Client: What is the target, and where does the binder sit?

Consultant: It is a Bradyrhizobium protein containing a LexA repressor DNA-binding domain. A 91-residue minibinder lies against its helices and the loop ending the chain shown. All structures and outcomes here are computed, with nothing measured in an assay.

Client: The target sequence is: MTPKTGSLFHAETHPSAKPFTPTQGQYLTFVHLYTRLHRTPPAETDMQQYFRVSPPSVHQMVLTLERAGHIRRQPRTPRSIEVLVDPKLLPELI

The starting binder is: GESPEEMARRLVEKYPDEVQRIKVFLGKALRVLKSGNLELYRLMKFVIRRYMERYRDKPELVELLERYLEVVEEEEREARERLRRRERERQ

What does the site offer?

Consultant: Target Phe30, Leu33, Tyr34, Leu37, Tyr50, Leu93 and Ile94 supply hydrophobic surface. Its charges include Arg36, Arg52, Asp46 and Glu92.

Client: The first candidate has proline in place of binder Leu40 and lysine in place of Tyr51. What happens?

Consultant: Leu40 rests on target Phe30, Gln49 and Tyr50, while Tyr51 hydrogen-bonds to the target's Leu93 backbone. The pair is predicted to be harmless, without gain, so the start remains the incumbent, our best so far. Pro40 loses the packing; Lys51 keeps the backbone bond and adds a salt bridge to target Glu92. The effects may cancel.

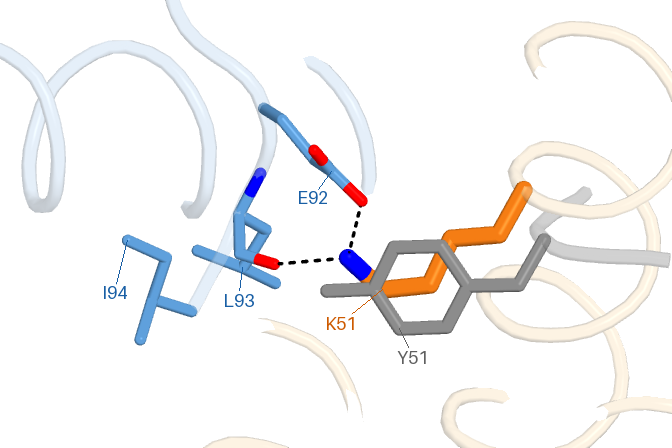
Lysine (orange) in place of Tyr51 (gray), with target Glu92, Leu93 and Ile94 (blue). Throughout, dashed lines are the polar contacts of just the one model drawn; the text goes by what most predictions agree on, which may be fewer bonds.

Client: And lysine in place of Tyr51 alone, at that Leu93 backbone contact?

Consultant: This is predicted to be very helpful and becomes the incumbent. Lys51 again holds the backbone and pairs with target Glu92, so complementary charge probably helps. The proline apparently offset that benefit.

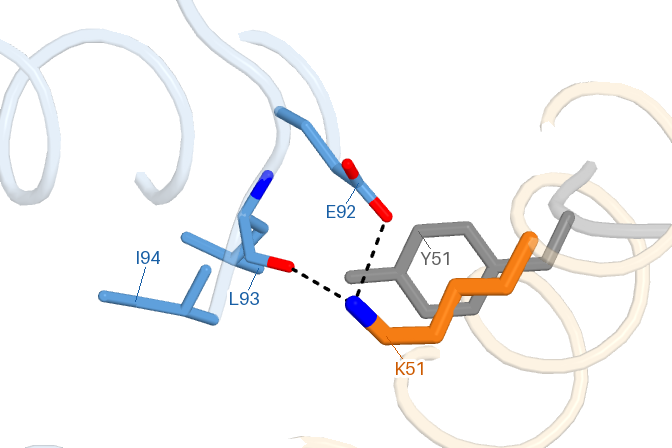
Lysine in place of Tyr51, beside target Glu92, Leu93 and Ile94.

Client: What about tyrosine in place of Lys28?

Consultant: Lys28 lies against target Tyr50 and hydrogen-bonds to the Ile94 backbone. The swap is predicted to be very harmful. The ring only grazes Tyr50, and both that bond and binder Lys51's salt bridge disappear. Lysine's flexible reach may matter.

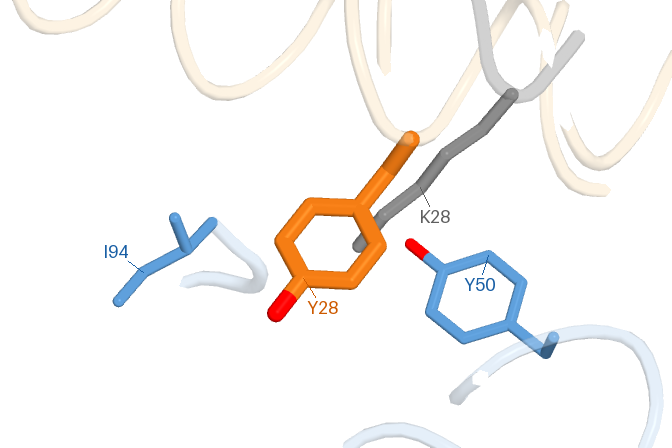
Tyrosine in place of Lys28, near target Tyr50 and Ile94.

Client: Lysine in place of Arg50?

Consultant: Binder Arg50 touches target Leu33, close to the similarly charged Arg36. The prediction is harmless, and the incumbent stays. Lys50 finds no lasting contact, suggesting that arginine's packing adds little.

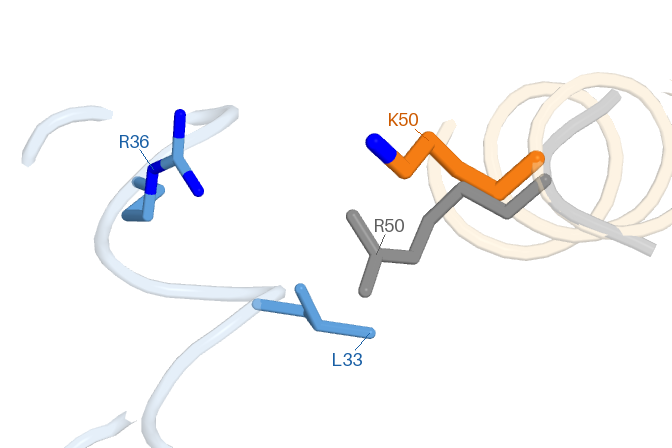
Lysine in place of Arg50, near target Leu33 and Arg36.

Client: Binder Arg54 forms a salt bridge with target Glu92. How does lysine in its place fare?

Consultant: It is predicted to be harmless but is not carried forward. Lysine preserves the bridge and packing, so either positive side chain seems adequate.

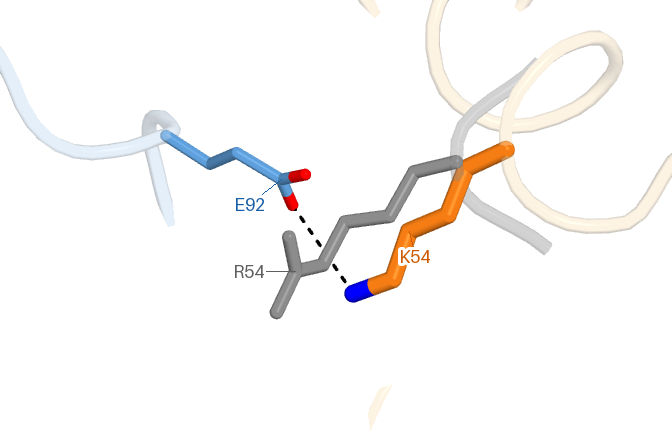
Lysine in place of Arg54, beside target Glu92.

Client: Phenylalanine in place of Val47?

Consultant: Val47 nestles against target Leu93. Here the prediction is very harmful. The binder cannot be placed reliably, perhaps because the ring needs too much room.

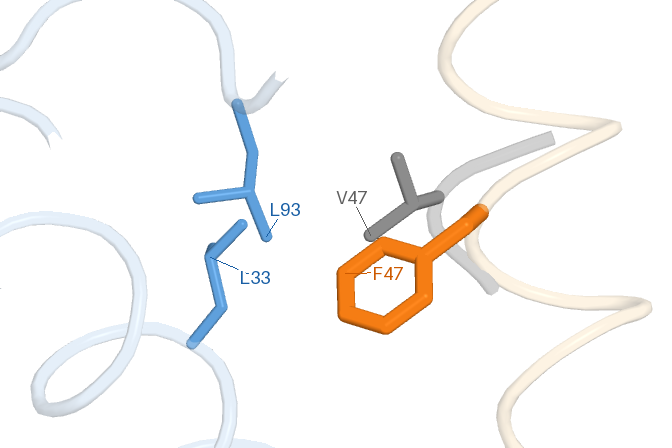
Phenylalanine in place of Val47, overlaid on the earlier pose with target Leu33 and Leu93.

Client: How about isoleucine in place of Lys28, which meets target Tyr50 and Ile94?

Consultant: That is predicted to be very harmful, leaving the binding arrangement uncertain. Isoleucine's side chain cannot donate lysine's hydrogen bond, a plausible cost.

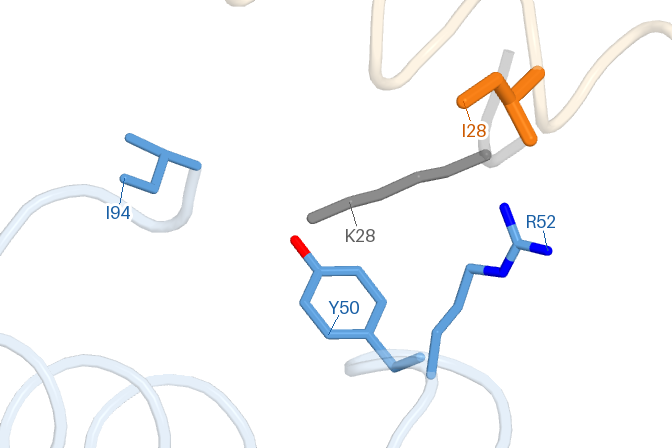
Isoleucine in place of Lys28, overlaid on the earlier pose with target Tyr50, Arg52 and Ile94.

Client: Methionine in place of Val47, against target Leu93?

Consultant: A very harmful swap, by prediction, with no dependable pose. Methionine is flexible but, like phenylalanine, larger than valine, which suggests limited space.

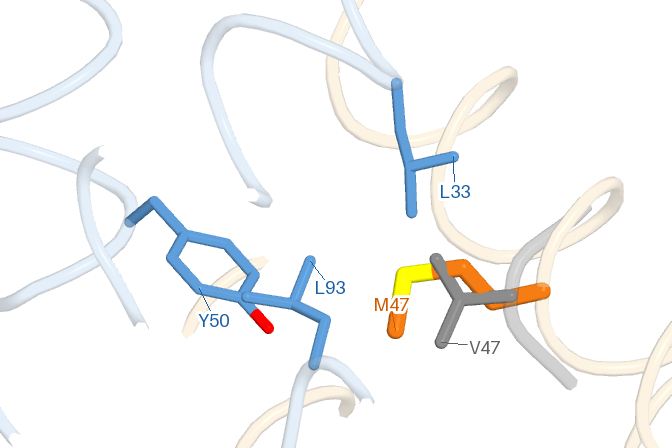
Methionine in place of Val47, near target Leu33, Tyr50 and Leu93.

Client: What of alanine in place of Arg50 with tyrosine in place of Lys51?

Consultant: Arg50 touches target Leu33, and Lys51 holds target Glu92 and the Leu93 backbone. Together the swaps are predicted to be very harmful. The binder repositions, with Ala50 disengaged and Tyr51 meeting target Tyr50 and Leu93. Undoing the helpful lysine could suffice; alanine's share is unknown.

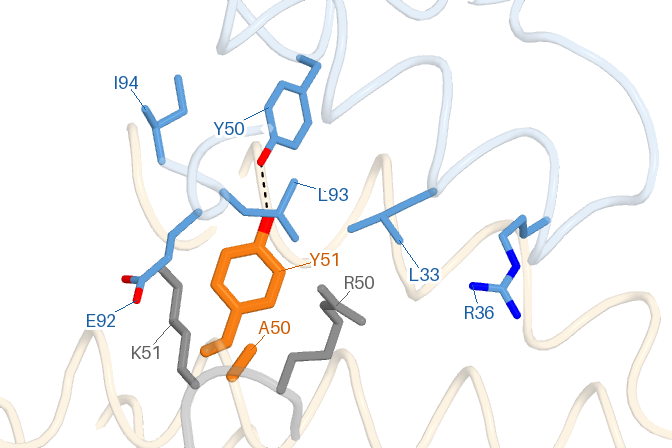
Alanine in place of Arg50 and tyrosine in place of Lys51, near target Leu33, Tyr50, Glu92 and Leu93.

Client: Valine in place of Lys28, by target Tyr50 and Ile94?

Consultant: Valine is predicted to be very harmful. No trustworthy placement emerges, possibly because it lacks both lysine's length and its charged tip.

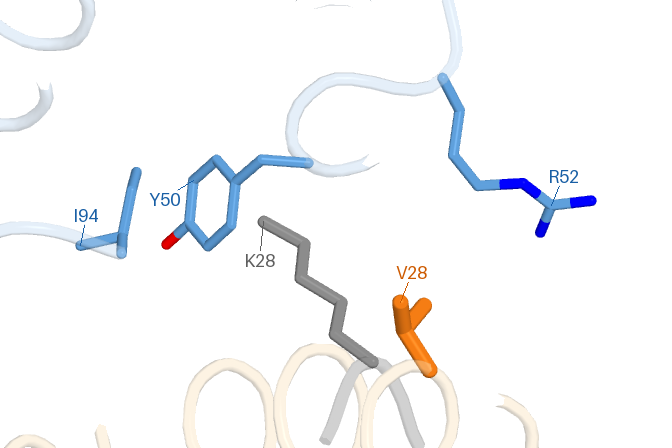
Valine in place of Lys28, overlaid on the earlier pose with target Tyr50, Arg52 and Ile94.

Client: Aspartate in place of Arg31?

Consultant: Arg31 hydrogen-bonds to the target's Gln49 backbone and lies against its Arg52, positive beside positive. The swap is predicted to be helpful and gives a new incumbent. Asp31 forms a salt bridge with Arg52, probably turning repulsion into attraction. Binder Lys28 shifts its hydrogen bond to the target's Tyr50 backbone, and binder Arg50 takes over the Glu92 bridge from Lys51.

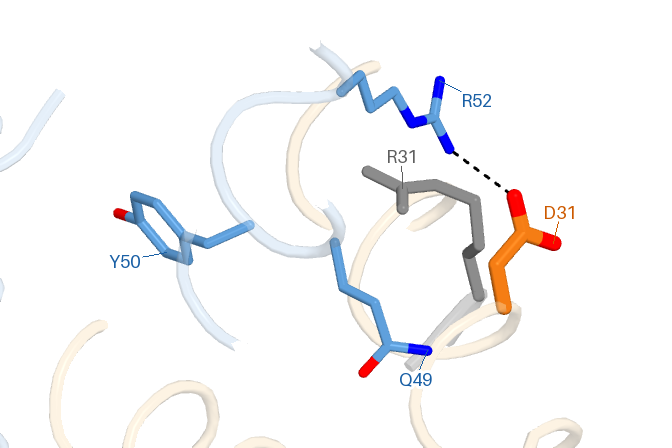
Aspartate in place of Arg31, beside target Gln49, Tyr50 and Arg52.

Client: And aspartate in place of Leu40?

Consultant: Leu40 covers target Phe30, Gln49 and Tyr50. This candidate is predicted to be very harmful. The binder adopts another pose, where Asp40 pairs with target Arg39. The original, largely aromatic patch likely resists burying a charge.

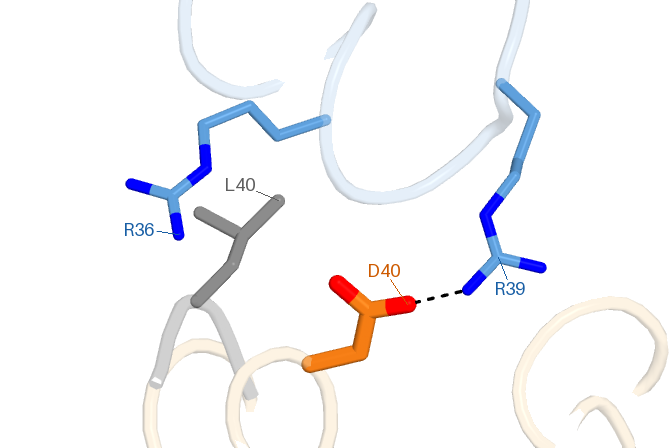
Aspartate in place of Leu40, with the old binder overlaid on the new pose, near target Arg36 and Arg39.

Client: What does tyrosine in place of Lys28 do in this incumbent?

Consultant: Lys28 now bonds to the target's Tyr50 backbone and touches its Arg52. Again the prediction is very harmful, this time without a reliable pose. A slender donor reaching the target's backbone seems useful in both settings.

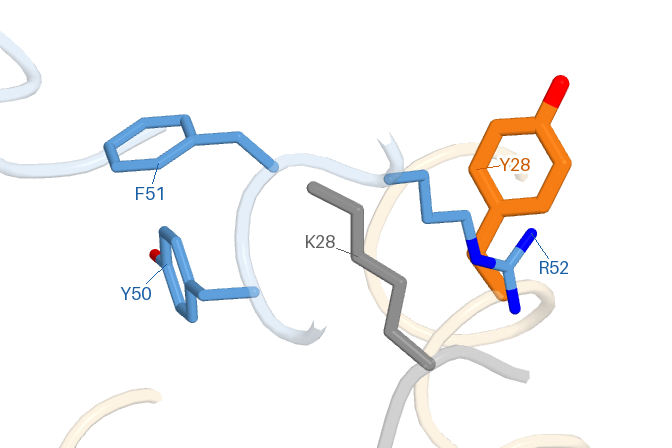
Tyrosine in place of Lys28, overlaid on the earlier pose with target Tyr50, Phe51 and Arg52.

Client: Valine in place of Phe25, plus isoleucine in place of Asn37?

Consultant: Phe25 leans on target Tyr50, while Asn37, in a binder loop, hydrogen-bonds to target Asp46 and Gln49. The combination is predicted to be very harmful. Val25 loses steady contact and Ile37 merely rests on Gln49. Either lost packing or lost hydrogen bonds could be responsible.

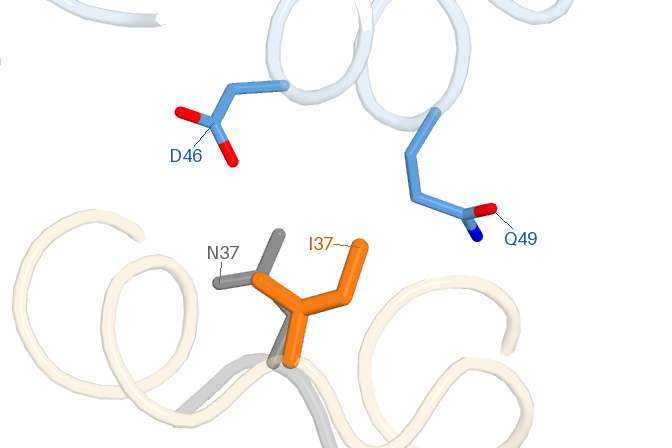
Isoleucine in place of Asn37, beside target Asp46 and Gln49.

Client: Valine in place of Lys28, with lysine in place of Glu39?

Consultant: Lys28 meets target Tyr50 and Arg52; Glu39 hydrogen-bonds to target Tyr34 and, through its backbone, His38. This pair is predicted to be harmful. Val28 touches Tyr50 and Lys39 keeps the His38 bond, but the bonds to Tyr50 and Tyr34 vanish. That may explain the decline, though the swaps' shares are unresolved.

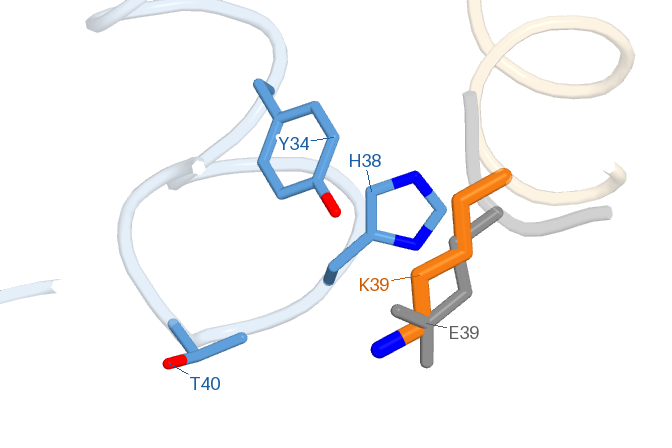
Lysine in place of Glu39, near target Tyr34, His38 and Thr40.

Client: Valine in place of Leu43?

Consultant: Leu43 sits among target Phe30, Leu33, Tyr34 and Leu37. Shortening it is predicted to be harmless, leaving the incumbent unchanged. Valine keeps all but Leu33, apparently enough hydrophobic cover.

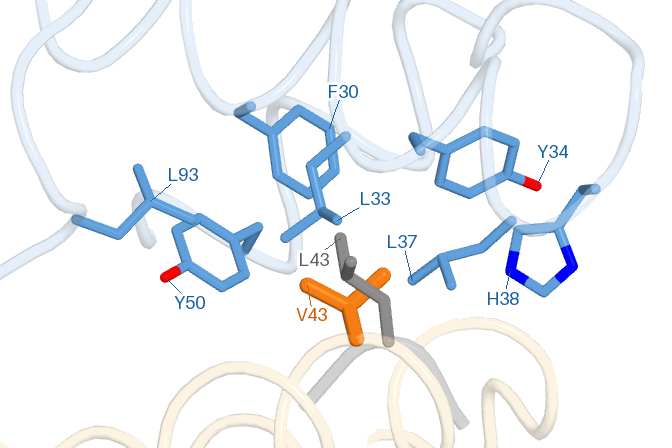
Valine in place of Leu43, among target Phe30, Leu33, Tyr34 and Leu37.

Client: Tyrosine in place of Leu40, on target Phe30, Gln49 and Tyr50?

Consultant: The predicted effect is very harmful, and the binder's position becomes uncertain. Taken with proline and aspartate, this suggests the patch prefers leucine's shape as well as its hydrophobicity.

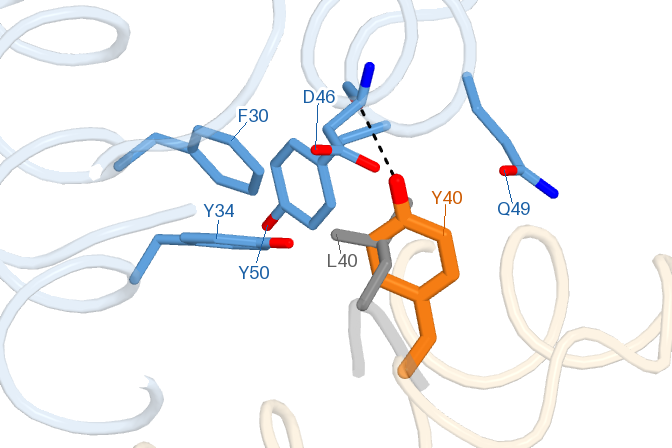
Tyrosine in place of Leu40, near target Phe30, Tyr34, Gln49 and Tyr50.

Client: Glutamate in place of Arg42, with lysine in place of Glu78?

Consultant: Arg42 touches target His38, while Glu78 has no lasting target contact. The pair is predicted to be helpful, and both enter the incumbent. Glu42 still touches His38 and Lys78 stays off the interface. Binder Val32 gains packing on target Tyr50 as binder Phe25 loses it. These contacts do not clearly explain the gain, and neither swap can be credited alone.

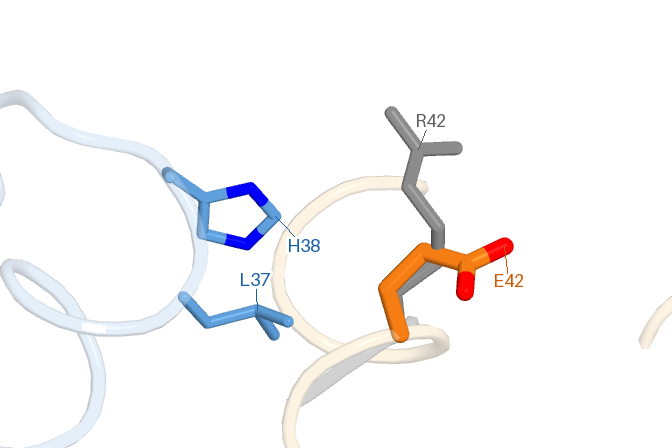
Glutamate in place of Arg42, beside target Leu37 and His38.

Client: Aspartate in place of Phe46?

Consultant: Phe46 spans target Leu33 and Leu37. The swap is predicted to be very harmful. The binder changes pose and the aspartate finds no steady partner, probably because a small charged group cannot cover those leucines.

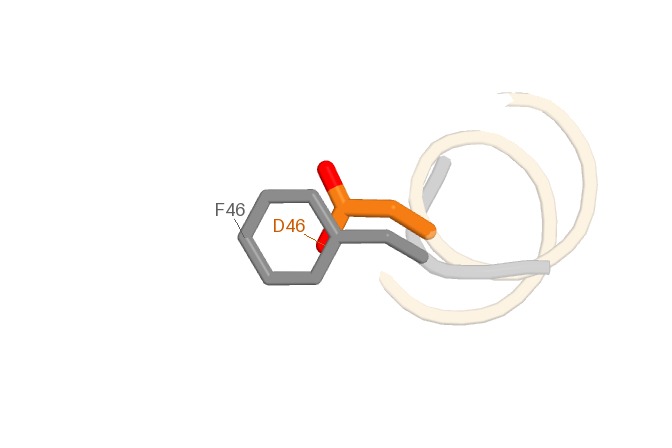
Aspartate in place of Phe46, with the old binder overlaid on the new pose.

Client: Which candidate ranks highest overall?

Consultant: The one carrying Asp31, Glu42, Lys51 and Lys78. It ranks far above the start, with a confidently predicted interface in which Lys51 again bridges to target Glu92.

Its sequence is: GESPEEMARRLVEKYPDEVQRIKVFLGKALDVLKSGNLELYELMKFVIRRKMERYRDKPELVELLERYLEVVEEEERKARERLRRRERERQ

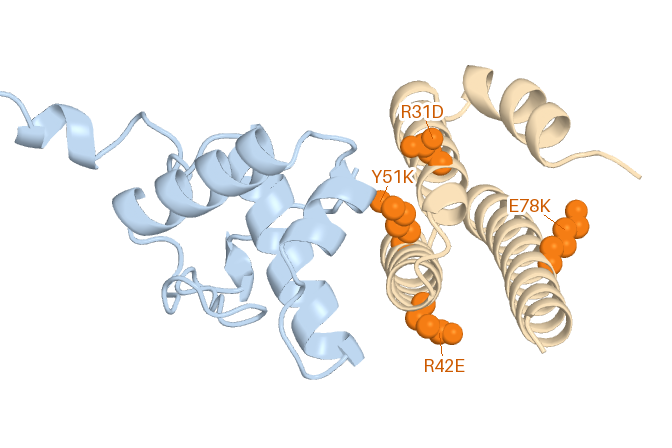
The final complex, with the target pale blue, the binder pale orange and side chains differing from the start as orange spheres.

Client: So what does this target want from a binder?

Consultant: The predictions favor a fitted hydrophobic center: binder Leu40 on target Phe30 and Tyr50, leucine or valine at binder position 43, Phe46 across target Leu33 and Leu37, and a compact Val47 against target Leu93.

Around it they favor complementary charges: aspartate at binder position 31 facing target Arg52, and lysine at 51 with arginine or lysine at 54 facing target Glu92. They also favor keeping binder Lys28 beside target Tyr50. Support for binder Phe25 with Asn37, and Glu42 with Lys78, comes only from paired swaps.

On the binder, they argue against aspartate at 40 or 46, proline or tyrosine at 40, larger residues at 47, and aromatic or branched hydrophobic residues at 28.